# Designing a minibinder against a Treponema helix-turn-helix protein

The site on this helix-turn-helix domain-containing protein from Treponema posed a mixed chemical problem. A binder had to cover aromatic and aliphatic side chains while accommodating the acidic and basic ones beside them. All structures and outcomes here were computed, and none rests on a binding measurement.

Target sequence: MNFWKKVDSELAYLGKTRKELANAMGFDAAIISFGIKRNSIPAADTALKVSRFLGVSLDYLLDMCEEENQNSKNPLNSKISEIENKLRRFSDSDLNAVLTMVKALNEKYS

Starting binder, 64 residues: SQMRRYIRMVRFVAEQYFEGDEEAEEGFEDFIEVLIEEGLLDEDDEEIKEELREAFWEAYRLKQ

Modelled complex:
Amino acid sequence: MNFWKKVDSELAYLGKTRKELANAMGFDAAIISFGIKRNSIPAADTALKVSRFLGVSLDYLLDMCEEENQNSKNPLNSKISEIENKLRRFSDSDLNAVLTMVKALNEKYS
Amino acid sequence: SQMRRYIRMVRFVAEQYFEGDEEAEEGFEDFIEVLIEEGLLDEDDEEIKEELREAFWEAYRLKQ
């Protein structure tokens, strides 16, 4: 799936618009139209900012790009990436709660 | 101020990866076409197009 088309899908999920994203990024919504037309990926700094606005990892936005790598073929790595994406938006207190739960579960493996 | 907005957009476009100058020129033309199709730029505004072309190539060559 095209990078910008996947961005549109995430915007729809969040109930946000292209204008809201564009305003937050400091560029014009026409940039999104251009990216869709060219099937292009923006510069890395822009792509990262977009991923943070959407609350997902950059890896998640790019996983539909054509690539042969173990991460795209490994379902466990996909789950870990999704969890990482969700956690990026958490407050410090919420992250501490998650860490406590992970530590408790991890005791099963020692 | 409208021209400043356009130049900012063109500089952003110039940051895209292009495989050589020919693809970069095609990318610039596609962006101009998008602006025209969306009613943001009059297709007869050759002076604006030329200024944007100059800004695009200036930004593109600085990345080389």

The binder's first helix lay against target Phe27, Asp28, Ile31, Phe34 and Thr46. Its second shared that hydrophobic patch and faced target Lys37 and Arg38 with acidic side chains. Each variant carried swaps in the binder and was compared with the incumbent, the best design up to that point.

## 1. Binder positions 27 and 30

Alanine in place of Gly27 and glutamate in place of Asp30 gave a poorer predicted binder. Asp30 had rested against target Lys37 and Arg38, forming a salt bridge with the latter, while Gly27 had grazed target Phe34 and Arg38. Both swaps added bulk and may have crowded this spot, but the variant could not be placed reliably.

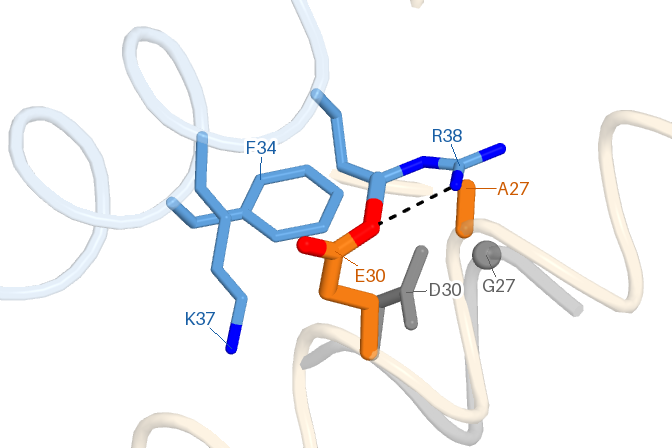
Binder swaps Asp30 to glutamate and Gly27 to alanine near target Phe34, Lys37 and Arg38, with old side chains gray, new ones orange and target residues blue. These views use one predicted model apiece and draw its polar contacts as dashes; the discussion ignores those that don't recur across predictions.

## 2. Binder positions 12 and 38

With leucine in place of Phe12 and tyrosine in place of Glu38, predicted binding was weaker. Phe12 had covered target Phe27, Ile31 and Thr46, and Glu38 had hydrogen-bonded to target Ser33. The new binding arrangement was uncertain, and losing either the ring or the carboxylate could have mattered.

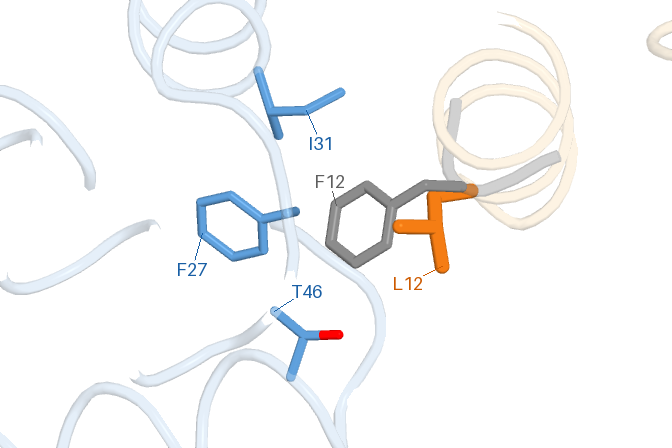
Leucine in place of binder Phe12, overlaid on the earlier design's pose, with target Phe27, Ile31 and Thr46.

## 3. Binder positions 9 and 13

Threonine in place of Met9 and leucine in place of Val13 left predicted binding about the same. Thr9 kept methionine's contact with target Asp28 and added a hydrogen bond to its backbone. Both new residues reached target Ile31, Leu13 still met target Phe34, and binder Arg8 bonded to the backbone of target Gly26. The extra contacts brought no clear benefit, so the swaps were dropped.

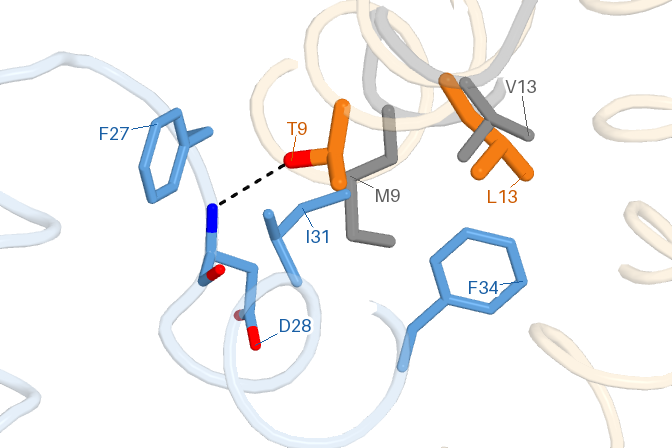
Binder swaps Met9 to threonine and Val13 to leucine beside target Phe27, Asp28, Ile31 and Phe34.

## 4. Binder positions 5 and 38

Asparagine in place of Arg5 and proline in place of Glu38 were predicted to impair binding. No dependable model of the complex emerged. Asparagine could not reproduce arginine's salt bridge to target Asp28, while proline lacked a side-chain partner for target Ser33 and may have distorted the second helix.

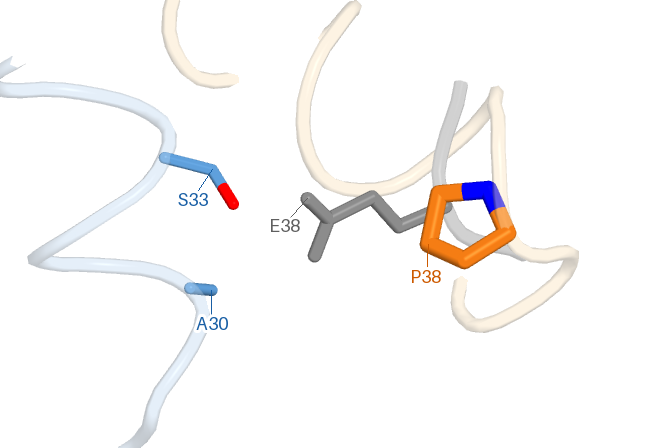
Proline in place of binder Glu38, near target Ala30 and Ser33.

## 5. Binder positions 26 and 33

Aspartate in place of Glu26 and leucine in place of Glu33 made little predicted difference and were not kept. Position 26 only brushed target Arg38 with either acid. Leu33 gave up the salt bridge to target Lys37, and binder Glu37 lost its own, suggesting that these pairings contributed little.

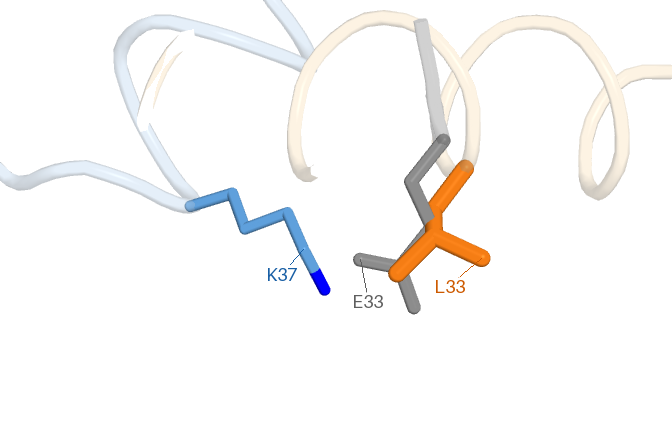
Leucine in place of binder Glu33, with target Lys37.

## 6. Binder positions 15 and 35

Predicted binding was essentially unchanged by arginine in place of Glu15 and isoleucine in place of Leu35. Glu15 had skimmed target Ala43, whereas Arg15 formed a salt bridge with target Asp45. Position 35 stayed marginal to target Ala30. Binder Phe31 lost target Ile31 and binder Glu37 lost target Lys37, perhaps offsetting the gain. The incumbent stayed.

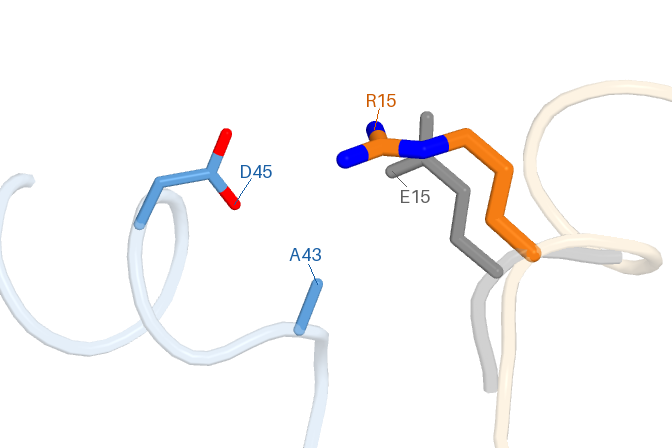
Arginine in place of binder Glu15, near target Ala43 and Asp45.

## 7. Binder positions 26 and 30

Histidine in place of Glu26 and tryptophan in place of Asp30 made a poorer predicted binder. Its position on the target was unresolved. The swaps removed two negative charges near target Arg38, including a salt-bridge partner, and the large indole may have fitted badly where aspartate had sat.

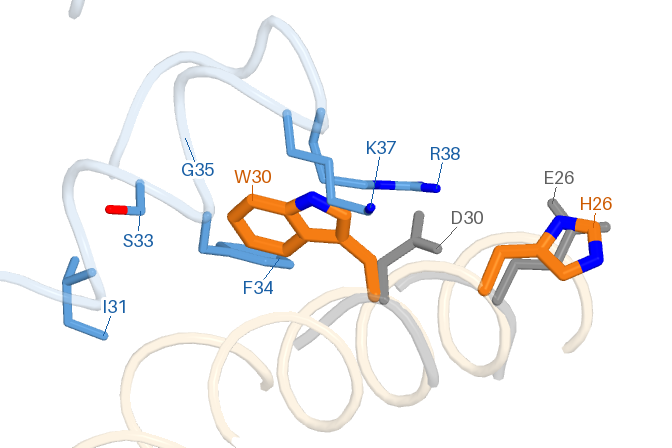
Binder swaps Asp30 to tryptophan and Glu26 to histidine, overlaid on the earlier design's pose, with target residues including Phe34, Lys37 and Arg38.

## 8. Binder positions 23 and 26

Arginine in place of Glu23 and asparagine in place of Glu26 weakened predicted binding. Glu23 had formed a salt bridge with target Arg38, and Glu26 had lain at that residue's margin. Repulsion between the two arginines was plausible, though no trustworthy pose was available to show it.

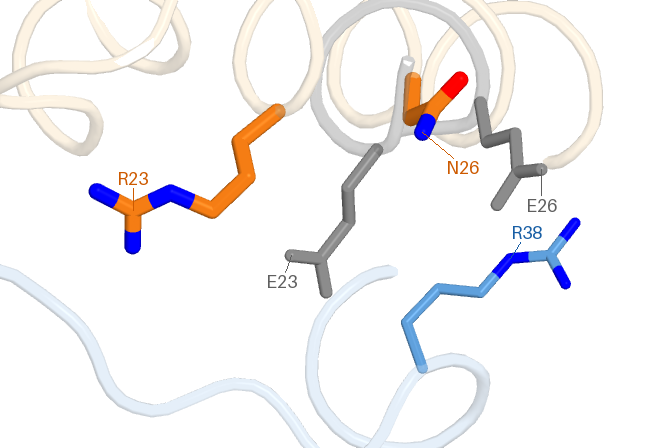
Binder swaps Glu23 to arginine and Glu26 to asparagine near target Arg38.

## 9. Binder positions 9, 17 and 31

Isoleucine in place of Met9, phenylalanine in place of Tyr17 and methionine in place of Phe31 were predicted to improve binding, and this variant became the incumbent. Tyr17, in a loop, had made no lasting contact, but Phe17 settled against target Phe34 and Ser40. Shedding the hydroxyl may have made the ring easier to bury. Ile9 still touched target Asp28, and Met31 kept target Phe34 while losing target Ile31. No swap was tested alone, so the credit belonged to the set.

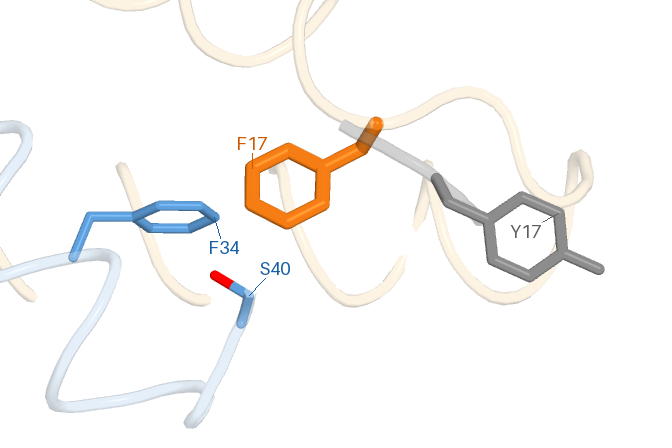
Phenylalanine in place of binder Tyr17, beside target Phe34 and Ser40.

## 10. Binder positions 16, 30 and 31

With phenylalanine in place of Gln16, alanine in place of Asp30 and phenylalanine in place of Met31, predicted binding was much weaker. Gln16 had hydrogen-bonded to target Thr46 and the backbone of target Ala43. Phenylalanine's side chain could form neither bond, and alanine could not pair with target Arg38. These seemed likelier causes than restoring the original ring at position 31, beside target Phe34, but the new pose was uncertain.

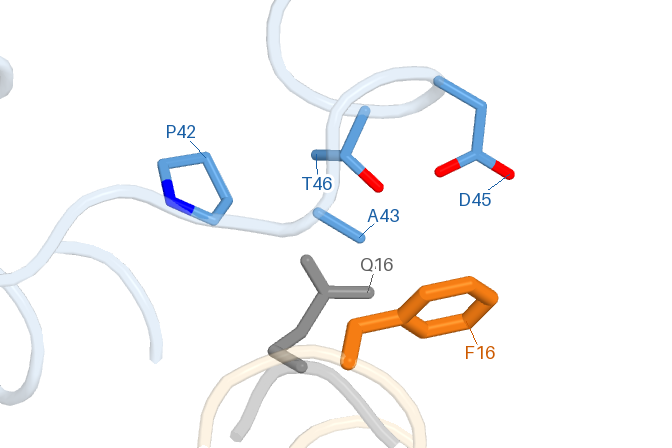
Phenylalanine in place of binder Gln16, overlaid on the earlier design's pose, with target Pro42, Ala43, Asp45 and Thr46.

## 11. Binder positions 5 and 17

Lysine in place of Arg5 and methionine in place of Phe17 produced a far poorer predicted binder, with no convincing placement on the target. Lysine kept the charge but lacked the guanidinium that had engaged target Asp28. Methionine stayed hydrophobic but offered target Phe34 and Ser40 no flat ring. Shape may therefore have mattered at one or both positions.

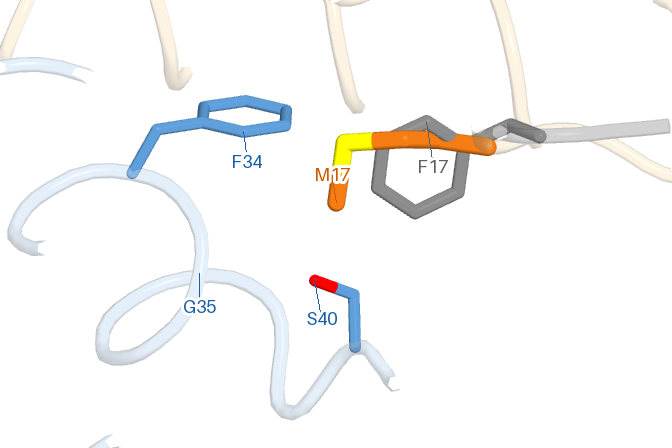
Methionine in place of binder Phe17, near target Phe34, Gly35 and Ser40.

## 12. Binder positions 6 and 60

With leucine in place of Tyr6 and tryptophan in place of Tyr60, predicted binding was much stronger, and both swaps were carried forward. Neither position, in the first and third helices respectively, made steady target contact before or after. Their contacts did not explain the gain; better packing within the binder was one possibility.

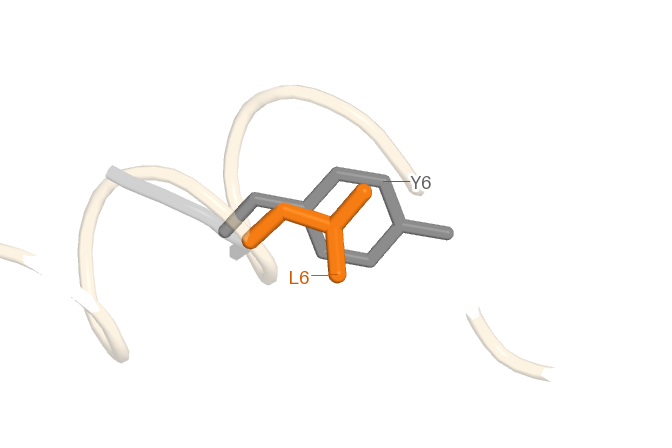
Leucine in place of binder Tyr6, with no target residue close enough to draw.

## 13. Binder positions 16 and 34

Aspartate in place of Gln16 and alanine in place of Val34 were predicted to impair binding severely. Asp16 retained hydrogen bonds to target Ala43 and Thr46 and touched target Pro42, but brought a negative charge close to target Asp45, probably at a cost. Ala34 kept target Lys37 but lost target Ser33. Packing also disappeared between binder Phe17 and target Ile41, and between binder Asp30 and target Lys37 and Arg38.

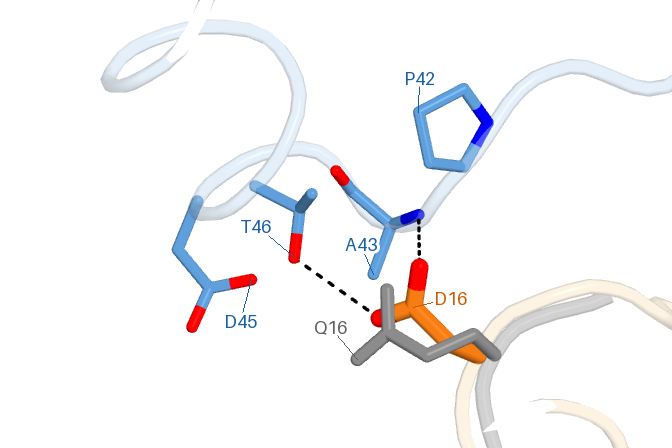
Aspartate in place of binder Gln16, with target Pro42, Ala43, Asp45 and Thr46.

## 14. Binder positions 2 and 20

Methionine in place of Gln2 and asparagine in place of Gly20 gave a better predicted binder, which took over as incumbent. Neither position engaged the target consistently in either design. Binder Ile9 gained contact with target Ile31, hinting at an indirect adjustment of the first helix, but the cause remained unclear.

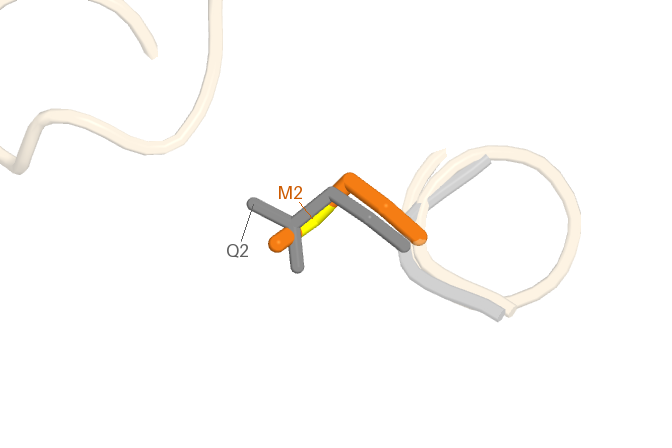
Methionine in place of binder Gln2, with no target residue near enough to show.

## 15. Binder positions 5, 9 and 12

Valine in place of Arg5, leucine in place of Ile9 and valine in place of Phe12 weakened predicted binding sharply. The original trio had spanned target Phe27, Asp28 and Ile31. Removing a salt bridge and a ring while reshaping the residue between them probably undermined this stretch, though the complex could not be modelled with confidence.

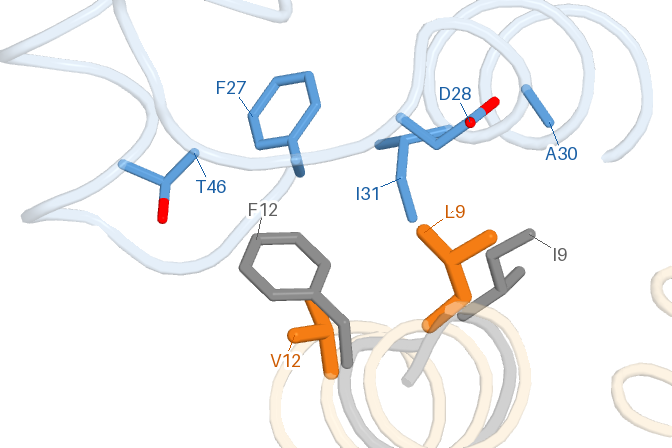
Binder swaps Ile9 to leucine and Phe12 to valine near target Phe27, Asp28, Ala30, Ile31 and Thr46.

## 16. Binder positions 23 and 30

Asparagine in place of Glu23 and glutamate in place of Asp30 made a much poorer predicted binder. Glu23 had by then only grazed target Arg38, and Asn23 hydrogen-bonded to that residue through its own backbone. Glu30 preserved the salt bridge but no longer nestled against target Lys37 and Arg38, and binder Ile9 lost target Ile31. Together with variant 1, this suggested that aspartate's short reach mattered as well as its charge.

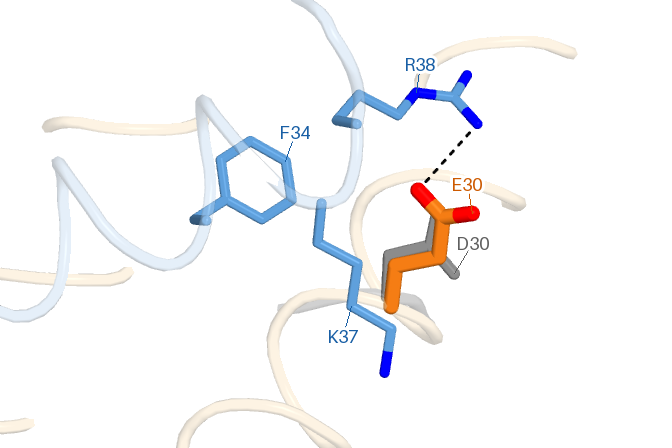
Glutamate in place of binder Asp30, with target Phe34, Lys37 and Arg38.

## 17. Binder positions 9, 12 and 16

Predicted binding was far weaker with valine in place of Ile9, tyrosine in place of Phe12 and lysine in place of Gln16. Val9 no longer reached target Ile31. Tyr12 kept the ring's packing and bonded to target Thr46. Lys16 gained a salt bridge with target Asp45 but lost glutamine's contact with target Pro42 and its side-chain bonds to target Ala43 and Thr46. Binder Val34 gained target Phe34, while binder Phe17 lost target Ile41. The new contacts apparently could not replace the old fit.

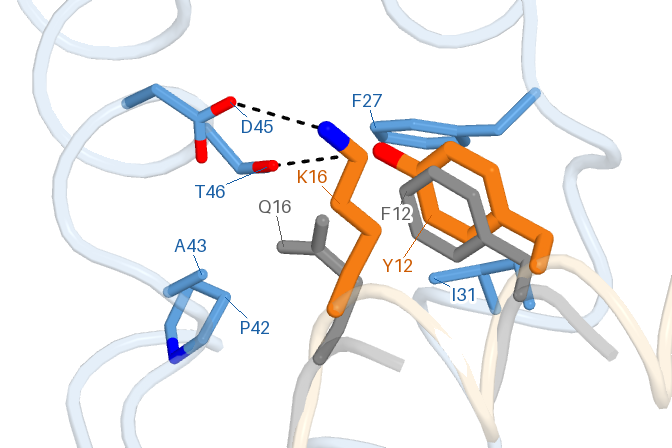
Binder swaps Gln16 to lysine and Phe12 to tyrosine, with target Phe27, Ile31, Pro42, Ala43, Asp45 and Thr46.

## 18. Binder positions 18, 35 and 40

Histidine in place of Phe18, tryptophan in place of Leu35 and glutamine in place of Leu40 were predicted to impair binding greatly. His18 left target Phe34 and only skimmed target Ile41 and Ala43. Both leucines had brushed target Ala30; Trp35 now leaned on target Phe34, and Gln40 had no stable partner. Binder Ile9, Phe17 and Glu33 lost packing with target Ile31, Ile41 and Lys37, respectively, suggesting a wider disturbance.

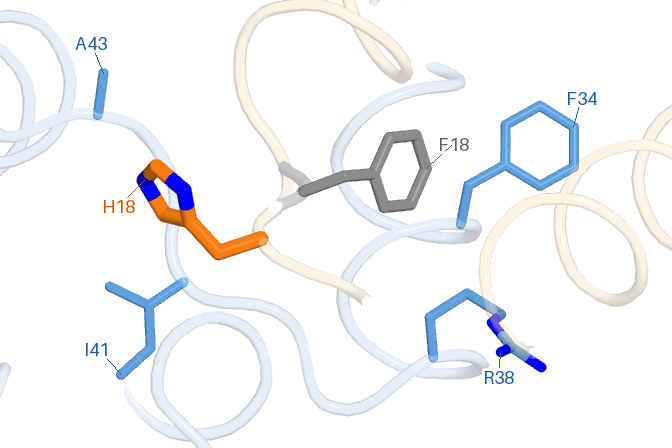
Histidine in place of binder Phe18, near target Phe34, Arg38, Ile41 and Ala43.

## 19. Binder positions 5, 12 and 33

Tyrosine in place of Arg5, leucine in place of Phe12 and aspartate in place of Glu33 left predicted binding much weaker. Tyr5 traded the salt bridge to target Asp28 for a hydrogen bond. Leu12 hardly reached target Phe27 and Ile31, and Asp33 lost its grip on target Lys37. Binder Val34 gained target Ala30, but binder Ile9 lost target Ile31. Given variant 5, the first-helix losses seemed the likelier cause.

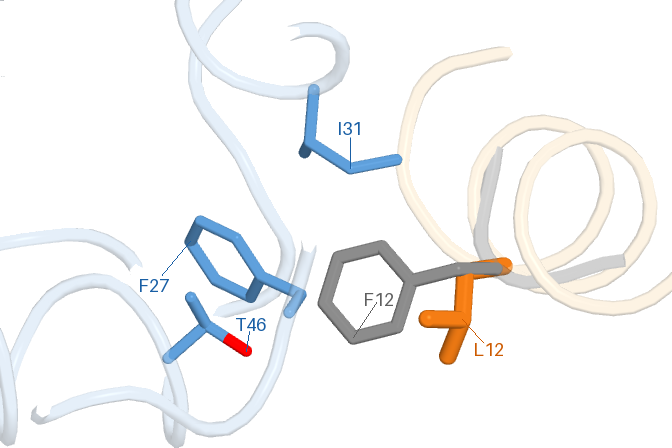
Leucine in place of binder Phe12, with target Phe27, Ile31 and Thr46.

## The resulting design

The best design was variant 14, which also carried the swaps of variants 9 and 12. It was a far better predicted binder than the start, with a confidently modelled interface.

Final sequence: SMMRRLIRIVRFVAEQFFENDEEAEEGFEDMIEVLIEEGLLDEDDEEIKEELREAFWEAWRLKQ

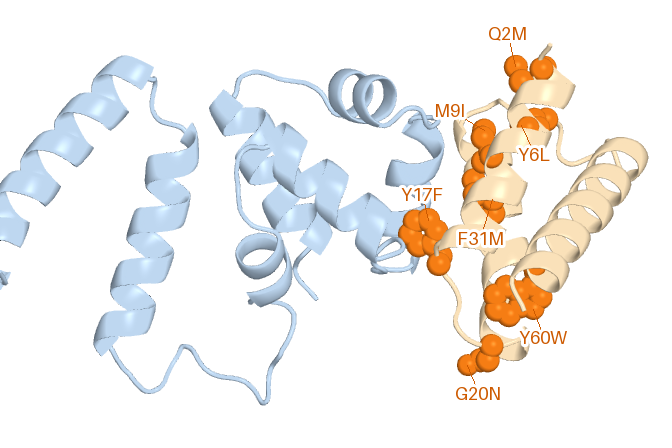
The final complex, with the target pale blue, the binder pale orange and side chains that differ from the start as orange spheres.

## What this target wants

The predictions favored hydrophobic cover over target Phe27, Ile31 and Phe34. Binder Ile9 and Phe12 supplied it at one end, and binder Val13, Phe18 and Met31 surrounded target Phe34. Binder Phe17 had the broadest reach, spanning target Ile31, Phe34, Gly35, Ser40, Ile41 and Pro42.

Around that patch, they favored three polar binder residues: Arg5 for target Asp28, the neutral amide of Gln16 for target Ala43 and Thr46, and the short acid Asp30 for target Arg38. Binder Val34 against target Ser33 and Lys37, and binder Glu38 bonded to target Ser33, completed the edge. The salt bridges to target Lys37 looked more dispensable. Away from the interface, the binder pairs Leu6 with Trp60 and Met2 with Asn20 were worth keeping.

The predictions argued against replacing binder Phe12, Phe17 or Phe18, placing an acid near target Asp45, or removing acids near target Arg38. Even conservative swaps at binder positions 5, 12 and 30 appeared only in poorer predicted binders. Because every variant combined swaps, these preferences for individual positions remained inferences.